# Designing a minibinder against a Halostella DUF7344 protein

A phenylalanine sits on a helix of the DUF7344 domain-containing protein from Halostella, offering a flat, oily ring between two acidic side chains. Nearby, the end of the chain adds a tyrosine, a methionine and more charged residues. This mixed surface is our target, and the binder is a 76-residue miniprotein that lays two helices across it.

Target sequence: MVEQTQPFTRTHSIDTSTDVPLDDVFEALADERRRLILRRLREGDPPVSTGRLARELADDGEAAGSKRELETGLHHRDLPKLDDAGVVTYDPESKLVVDCRVEATEPYLDTAERMER

Starting binder: MTAEEVLEININFYIKKARELKRAVRRAARSGSREDIERAEKIIRRMGFAAFLITASSYIIIDEALGLPPRNLRRN

Here is the predicted structure of the unmutated complex.
Amino acid sequence: MVEQTQPFTRTHSIDTSTDVPLDDVFEALADERRRLILRRLREGDPPVSTGRLARELADDGEAAGSKRELETGLHHRDLPKLDDAGVVTYDPESKLVVDCRVEATEPYLDTAERMER
Amino acid sequence: MTAEEVLEININFYIKKARELKRAVRRAARSGSREDIERAEKIIRRMGFAAFLITASSYIIIDEALGLPPRNLRRN
């Protein structure tokens, strides 16, 4: 819904500015595991469960750990940290990632991915 | 967003954080408090990612200008 709001009048868009502050973006992206998680969420279509996300990370093979280990880390560490940064919305009671703010991280995540492939 | 734009943003962010880090490290060294140490550590982590993106975007720009194949920084 938000696009280039130049100029002016198109919408009372939210978000364009979507601004997750850059400090929070870089805190979210500073860890390789969190970058892998965000790449999977970008390709998926929230909502997505921690169990499914853990299975996808385990199948990909780039993340260390079994599905069970990855799921535990997602629930207790990684998703809460991404939620605190404002990059995802995580519901710990249902264990669902409800939303992911792809636009806030995409340019940096894409640059990292191009050099990590 | 282009690799050149990413480079510019990350250089500016890195410089700003370096100034903040100088103050944060001095405060942490003086106080020894866990809170001040954690503040400095957060700045260090954010600068580390910015430094990685500066490197990555620089190589993307150079490789594209020279017609070279992409490189994988993770393997170096």

Every structure and binding effect described here is computed, with nothing measured at the bench. Mutations are always in the binder, and each design is compared with the parent sequence, meaning the best one so far.

## Y59E and D63E

Together, Y59E and D63E are predicted to be harmless, and the parent sequence stays as it is. Tyr59, on the binder's second helix, rests against the target's Met115, which glutamate only grazes. Position 63 makes no lasting contact with either side chain. The tyrosine's packing therefore looks dispensable.

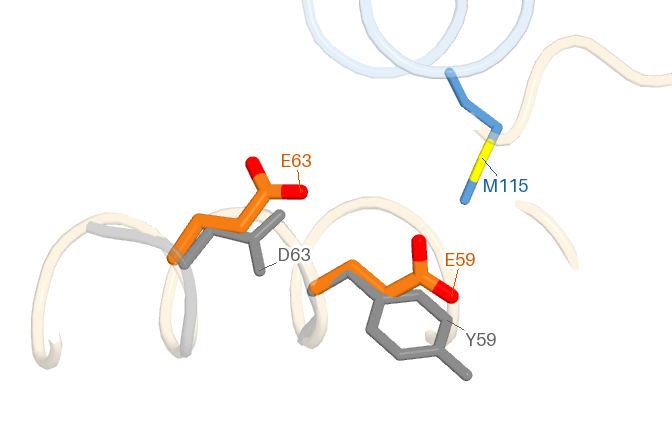
Y59E and D63E near the target's Met115, with the old binder laid onto the new pose, old side chains in gray, new ones in orange and target residues in blue. Throughout, dashed lines are the polar contacts of just the one model drawn; the text counts only contacts that most of the models share.

## N10D, F52H and E64P

The combination of N10D, F52H and E64P is predicted to be very harmful. The model cannot place this binder with confidence. In the parent, Asn10 touches the target's Phe26, Phe52 lies against its Ala112 and Glu116, and Glu64 forms a salt bridge with its Arg114. Proline could disrupt the second helix, but either of the more polar replacements may share the blame.

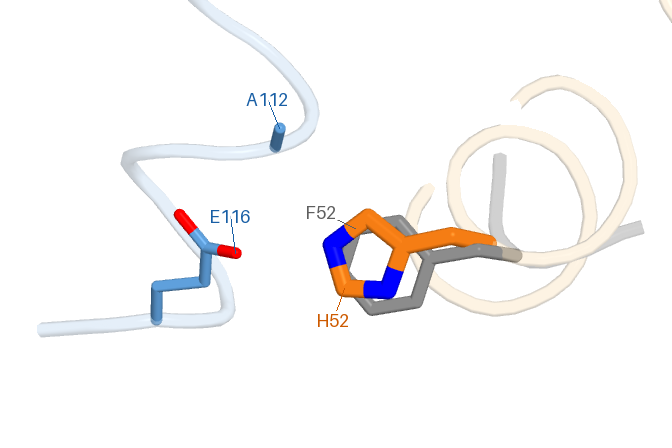
F52H near the target's Ala112 and Glu116, with the variant laid onto the parent's pose.

## I9K and A56R

With I9K and A56R, predicted binding is weaker. No reliable pose emerges. The parent sets Ile9 against the target's Tyr108 and Ala56 against its Met115, so long, charged side chains may be a poor fit for one or both of these nonpolar contacts.

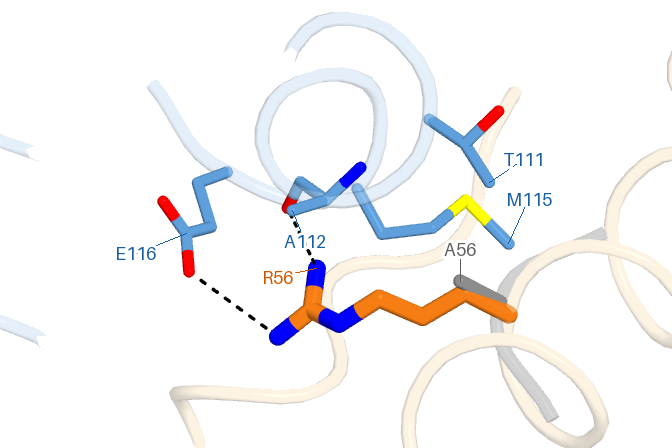
A56R beside the target's Thr111, Ala112, Met115 and Glu116.

## F13H, R71W and N72V

The design carrying F13H, R71W and N72V is expected to be a weaker binder. On the first helix, Phe13 spans the target's Leu22, Asp23 and Phe26. Histidine no longer reaches Leu22, and the binder's Ala50 also loses Phe26. In the tail loop, Trp71 keeps the contact with the target's Met115, while Val72 settles against Met115 and Arg117. Those tail contacts apparently cannot make up for poorer packing around the target's phenylalanine.

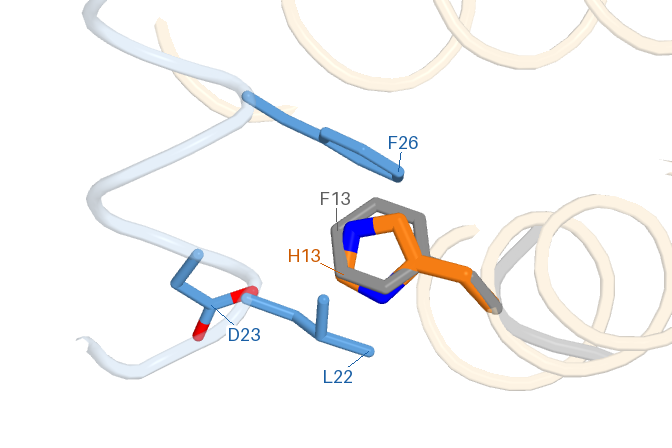
F13H with the target's Leu22, Asp23 and Phe26.

## F49Y and A50L

Predicted binding is much weaker after F49Y and A50L. The binder's position becomes uncertain. The parent's Phe49 nestles among the target's Phe26, Leu29, Ala30, Arg35 and Ala112, with Ala50 also against Phe26. Adding a hydroxyl and a larger neighbor plausibly crowds a snug site.

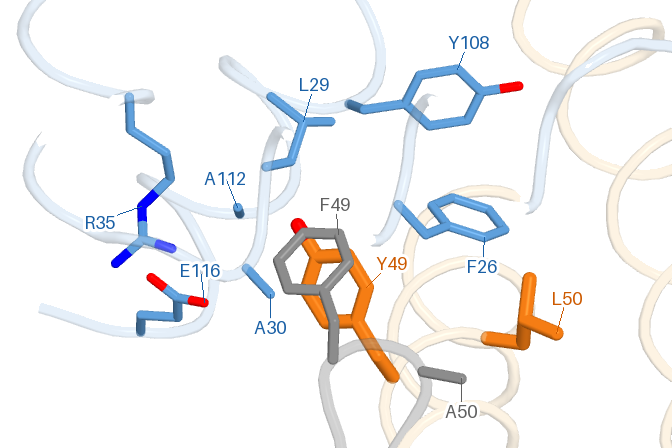
F49Y and A50L among the target's Phe26, Leu29, Ala30, Arg35, Tyr108, Ala112 and Glu116.

## F13I, F49H and L73Q

F13I, F49H and L73Q are predicted to be severely harmful as a set. There is no dependable pose to inspect. Both binder phenylalanines that meet the target's Phe26 are replaced, as is the tail leucine touching its Met115. Lost hydrophobic packing is a likely cause, though the mutations cannot be weighed separately.

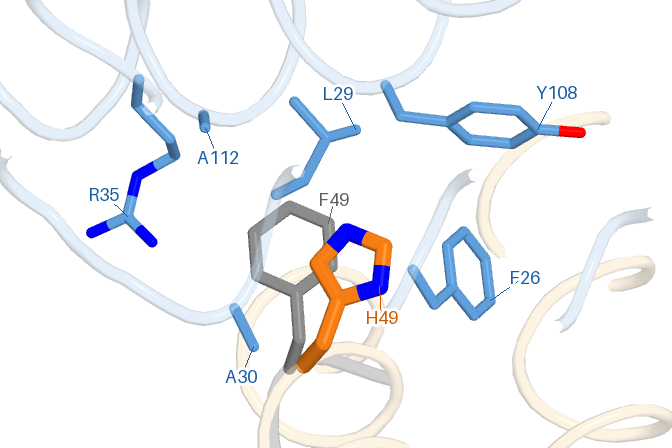
F49H with the target's Phe26, Leu29, Ala30, Arg35, Tyr108 and Ala112, the variant laid onto the parent's pose.

## F13S and L73K

Pairing F13S with L73K gives what is expected to be a far weaker binder. Again the model settles on no clear arrangement. Serine is too small to cover the target's Leu22 and Phe26 as Phe13 does, and lysine brings a charge where Leu73 met the target's Met115.

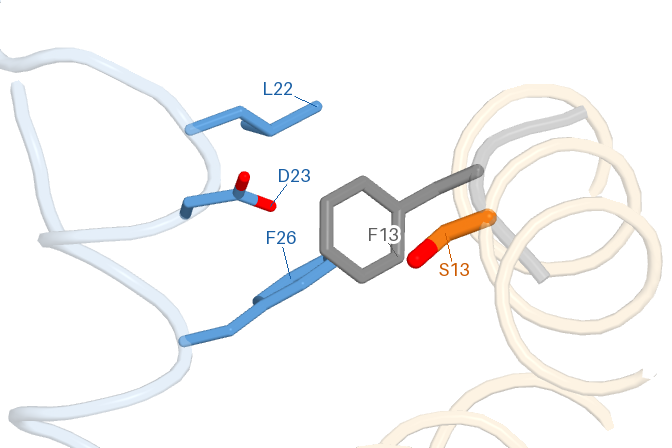
F13S beside the target's Leu22, Asp23 and Phe26.

## K17R and K42R

K17R and K42R leave predicted binding about the same, so the parent is kept. Arg17 inherits the lysine's salt bridge to the target's Asp23, although the binder's Arg46 loses its own. Position 42 only brushes the target's Glu27, before and after. Either positive side chain seems to serve here.

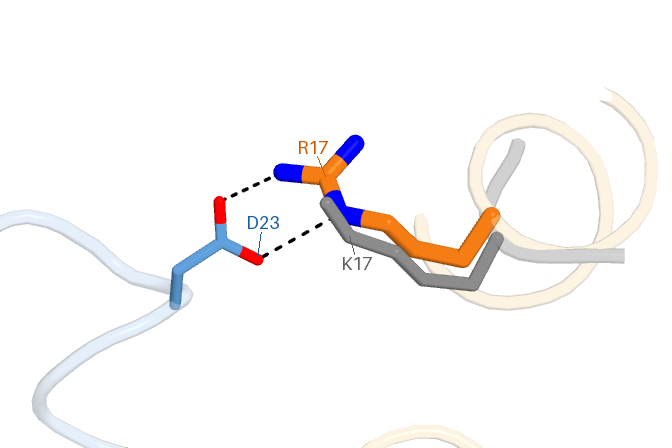
K17R and the target's Asp23.

## R46K and R74L

R46K with R74L is predicted to be harmless, bringing no gain to carry forward. Like arginine, Lys46 pairs with the target's Asp23 and Glu27 and lies against Phe26. Leu74 makes closer contact with the target's Glu116. Elsewhere, the binder's Ile9 gains Leu22 while Arg45 loses its salt bridge to Glu27, changes that may roughly cancel.

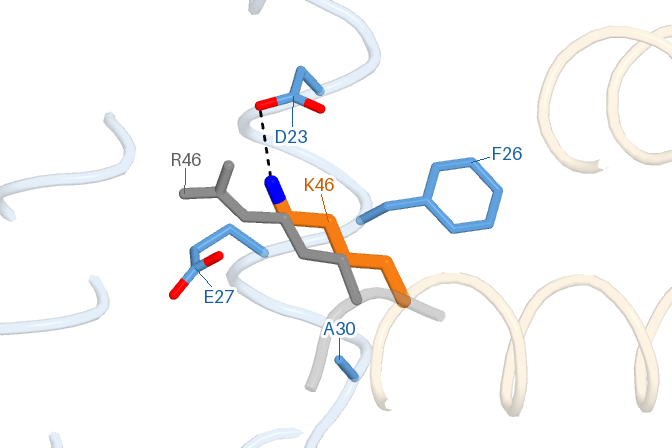
R46K with the target's Asp23, Phe26, Glu27 and Ala30.

## R46M and F52Y

R46M and F52Y are predicted to be helpful, and this design becomes the parent sequence. Met46 gives up the salt bridges to the target's Asp23 and Glu27 but still packs against Phe26 and Glu27. The binder's Lys42 now pairs with Glu27 in place of Arg45.

Tyr52 lies against the target's Ala112 and Met115, and adds a hydrogen bond to the Ala112 backbone. Either mutation could supply the gain, but position 46 evidently can do without a charge.

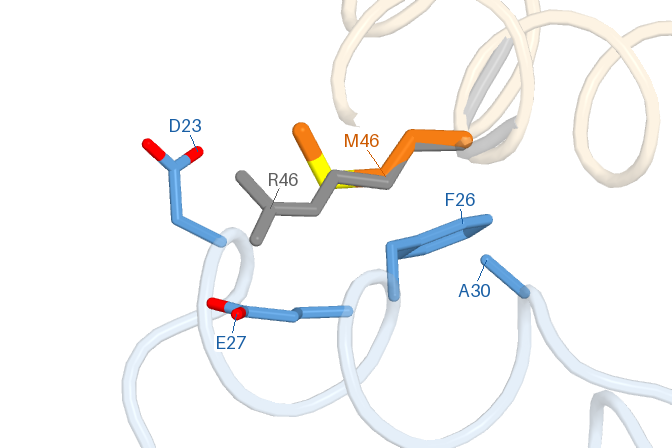
R46M near the target's Asp23, Phe26, Glu27 and Ala30, with the old binder laid onto the new pose.

## A56G and S57A

Against the new parent, A56G and S57A make predicted binding weaker. Glycine barely reaches the target's Met115, where alanine packed, and position 57 still just skims Thr111. The binder's Phe49 trades Ala112 for Ala30, Leu53 loses Phe26, and Ile9 loses Leu22. This suggests a less favorable seating of the helices, which neither mutation can be blamed for alone.

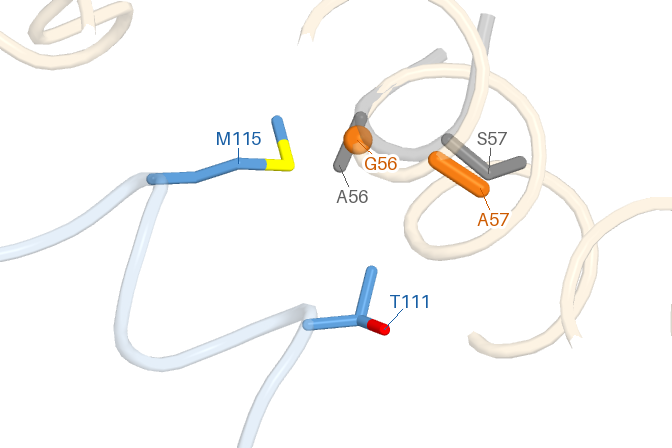
A56G and S57A beside the target's Thr111 and Met115.

## M1S and A56E

M1S and A56E are predicted to be strongly harmful. Ser1 lets go of the target's Pro107, which the binder's Val6 picks up. Glu56 still touches the target's Met115, but the binder's Leu53 loses Phe26, Glu64 loses Arg114, and Leu73 loses Met115. A larger, charged residue at 56 may be displacing its neighbors.

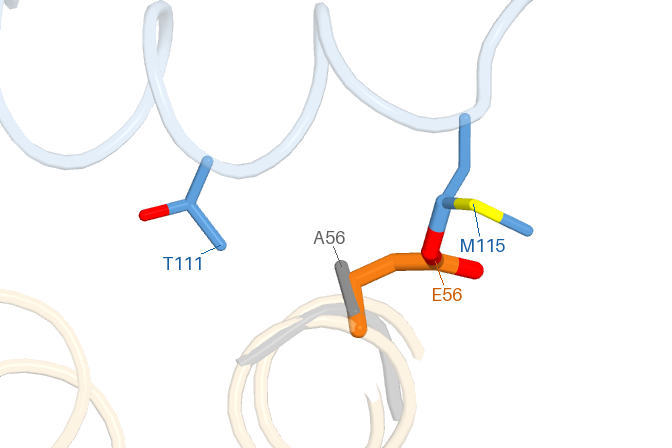
A56E near the target's Thr111 and Met115, with the old binder laid onto the new pose.

## F13I and A56N

A much weaker binder is expected from F13I and A56N. Ile13 keeps the target's Phe26 but exchanges Leu22 and Asp23 for Val20. Along the same helix, Ile9 loses Leu22 and Tyr108, and Asn10 loses Phe26. Asn56 hydrogen-bonds to the backbone of the target's Thr111, but that seems poor compensation for a loosened first helix.

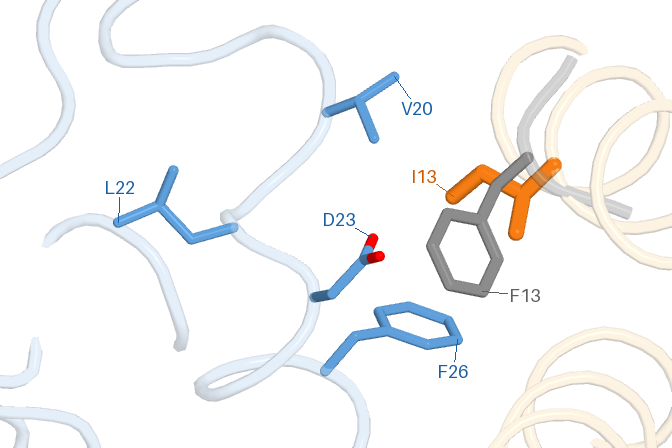
F13I with the target's Val20, Leu22, Asp23 and Phe26.

## A56Q, I60E and L73A

Predicted binding weakens with A56Q, I60E and L73A. Gln56 reaches beyond the target's Met115 to Thr111 and Arg114. Glu60 replaces the isoleucine's packing on Arg114 with a salt bridge, but the binder's Glu64 loses that same bridge. Ala73 falls short of Met115, and Leu53 loses Phe26. The new polar contacts may be worth less than the packing they accompany out of the interface.

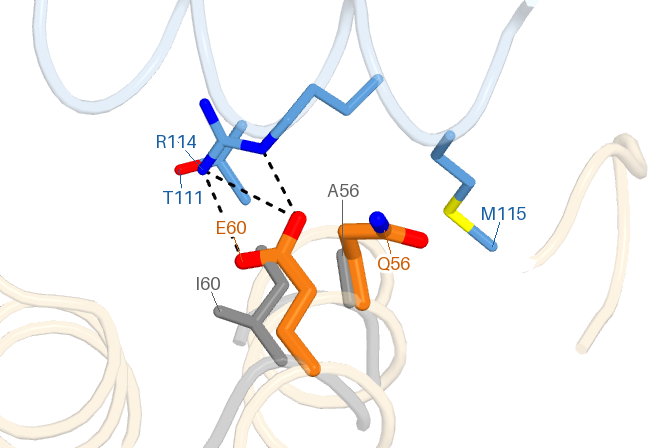
A56Q and I60E with the target's Thr111, Arg114 and Met115.

## N10S, R39E and A56G

N10S, R39E and A56G make predicted binding much stronger, and all are carried into the new parent sequence. Ser10 only grazes the target's Phe26, Gly56 only grazes Thr111 and Met115, and position 39 has no steady contact either way. Meanwhile, the binder's Phe49 gains Ala30 and Tyr108, and Tyr52 hydrogen-bonds to Glu116, though Lys42 loses its salt bridge and Leu53 loses Ala112.

Smaller side chains may let the helices sit better, but the contacts do not fully explain the gain. The same Phe49 and Tyr52 contacts appeared in the previous design, and A56G fared worse alongside S57A.

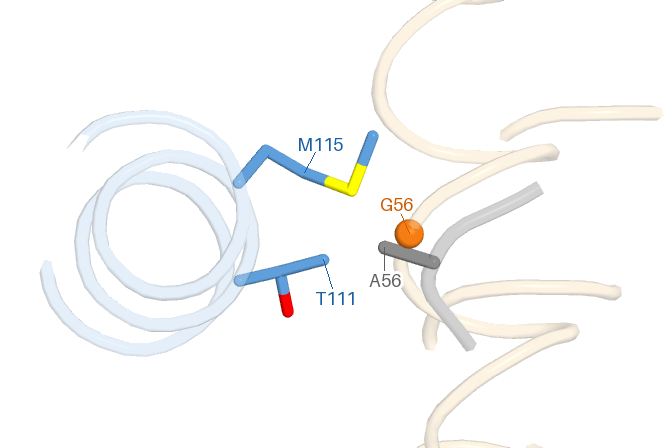
A56G beside the target's Thr111 and Met115.

## K42E, R45K and Y52W

K42E, R45K and Y52W are predicted to be harmful. Glu42 puts a negative charge near the target's Glu27, while position 45 still barely meets Ala30. Trp52 keeps the packing on the target's Ala112, Met115 and Glu116 but loses the hydrogen bond. Repulsion and that lost bond are both plausible costs, despite a new salt bridge from the binder's Lys16 to Asp23.

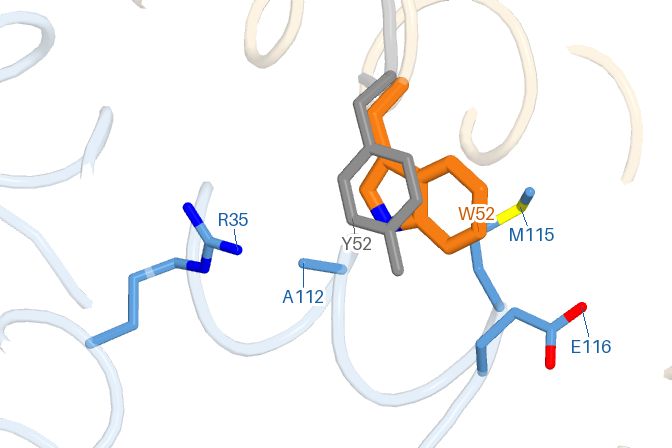
Y52W among the target's Arg35, Ala112, Met115 and Glu116.

## F49M and A50M

With F49M and A50M, the design is expected to be a far weaker binder. Met49 holds the target's Leu29, Ala30 and Arg35 but loses Phe26, Tyr108 and Ala112. Met50 touches Phe26, as alanine did. A flexible chain seems unable to fill this site like a ring, and extra bulk at 50 may add to the cost.

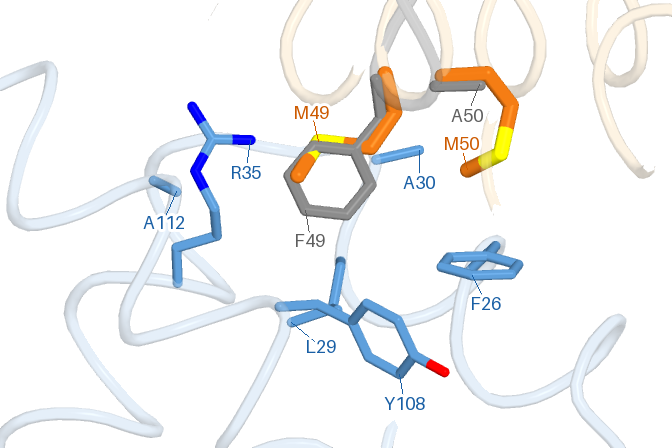
F49M and A50M with the target's Phe26, Leu29, Ala30, Arg35, Tyr108 and Ala112.

## The resulting binder

The best design carries N10S, R39E, R46M, F52Y and A56G. Its modelled interface is confident, and its predicted binding is much stronger than at the start.

Final binder: MTAEEVLEISINFYIKKARELKRAVRRAARSGSREDIEEAEKIIRMMGFAAYLITGSSYIIIDEALGLPPRNLRRN

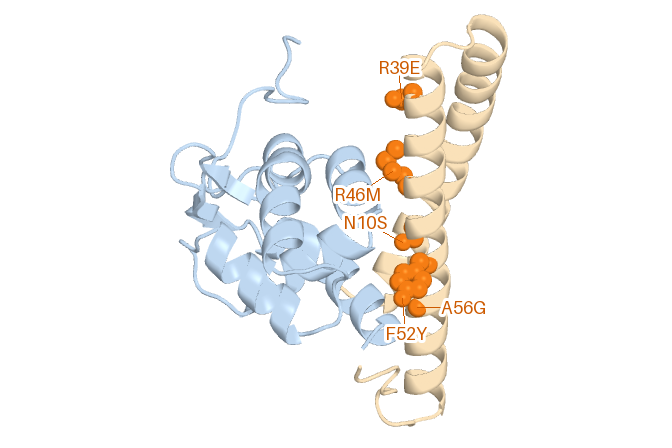
The whole final complex, with the target in pale blue, the binder in pale orange and side chains that differ from the start as orange spheres.

## What this target wants

The predictions favor a hydrophobic core around the target's Phe26, built from the binder's Phe13 and Phe49 and supported by Ile9, Met46, Ala50 and Leu53. Every design replacing either phenylalanine fares worse, though each carries other mutations too.

Toward the end of the target's chain, they favor tyrosine at binder position 52, where it can both pack and hydrogen-bond, and a small residue at 56. Ile60 and Leu73 add contacts with the target's Arg114 and Met115. At the acidic edge, lysine or arginine at binder position 17 suits Asp23.

The changes to avoid, by these predictions, are polar replacements in the core, extra bulk at 50 or 56, proline in the second helix, and a negative charge at 42 facing the target's Glu27.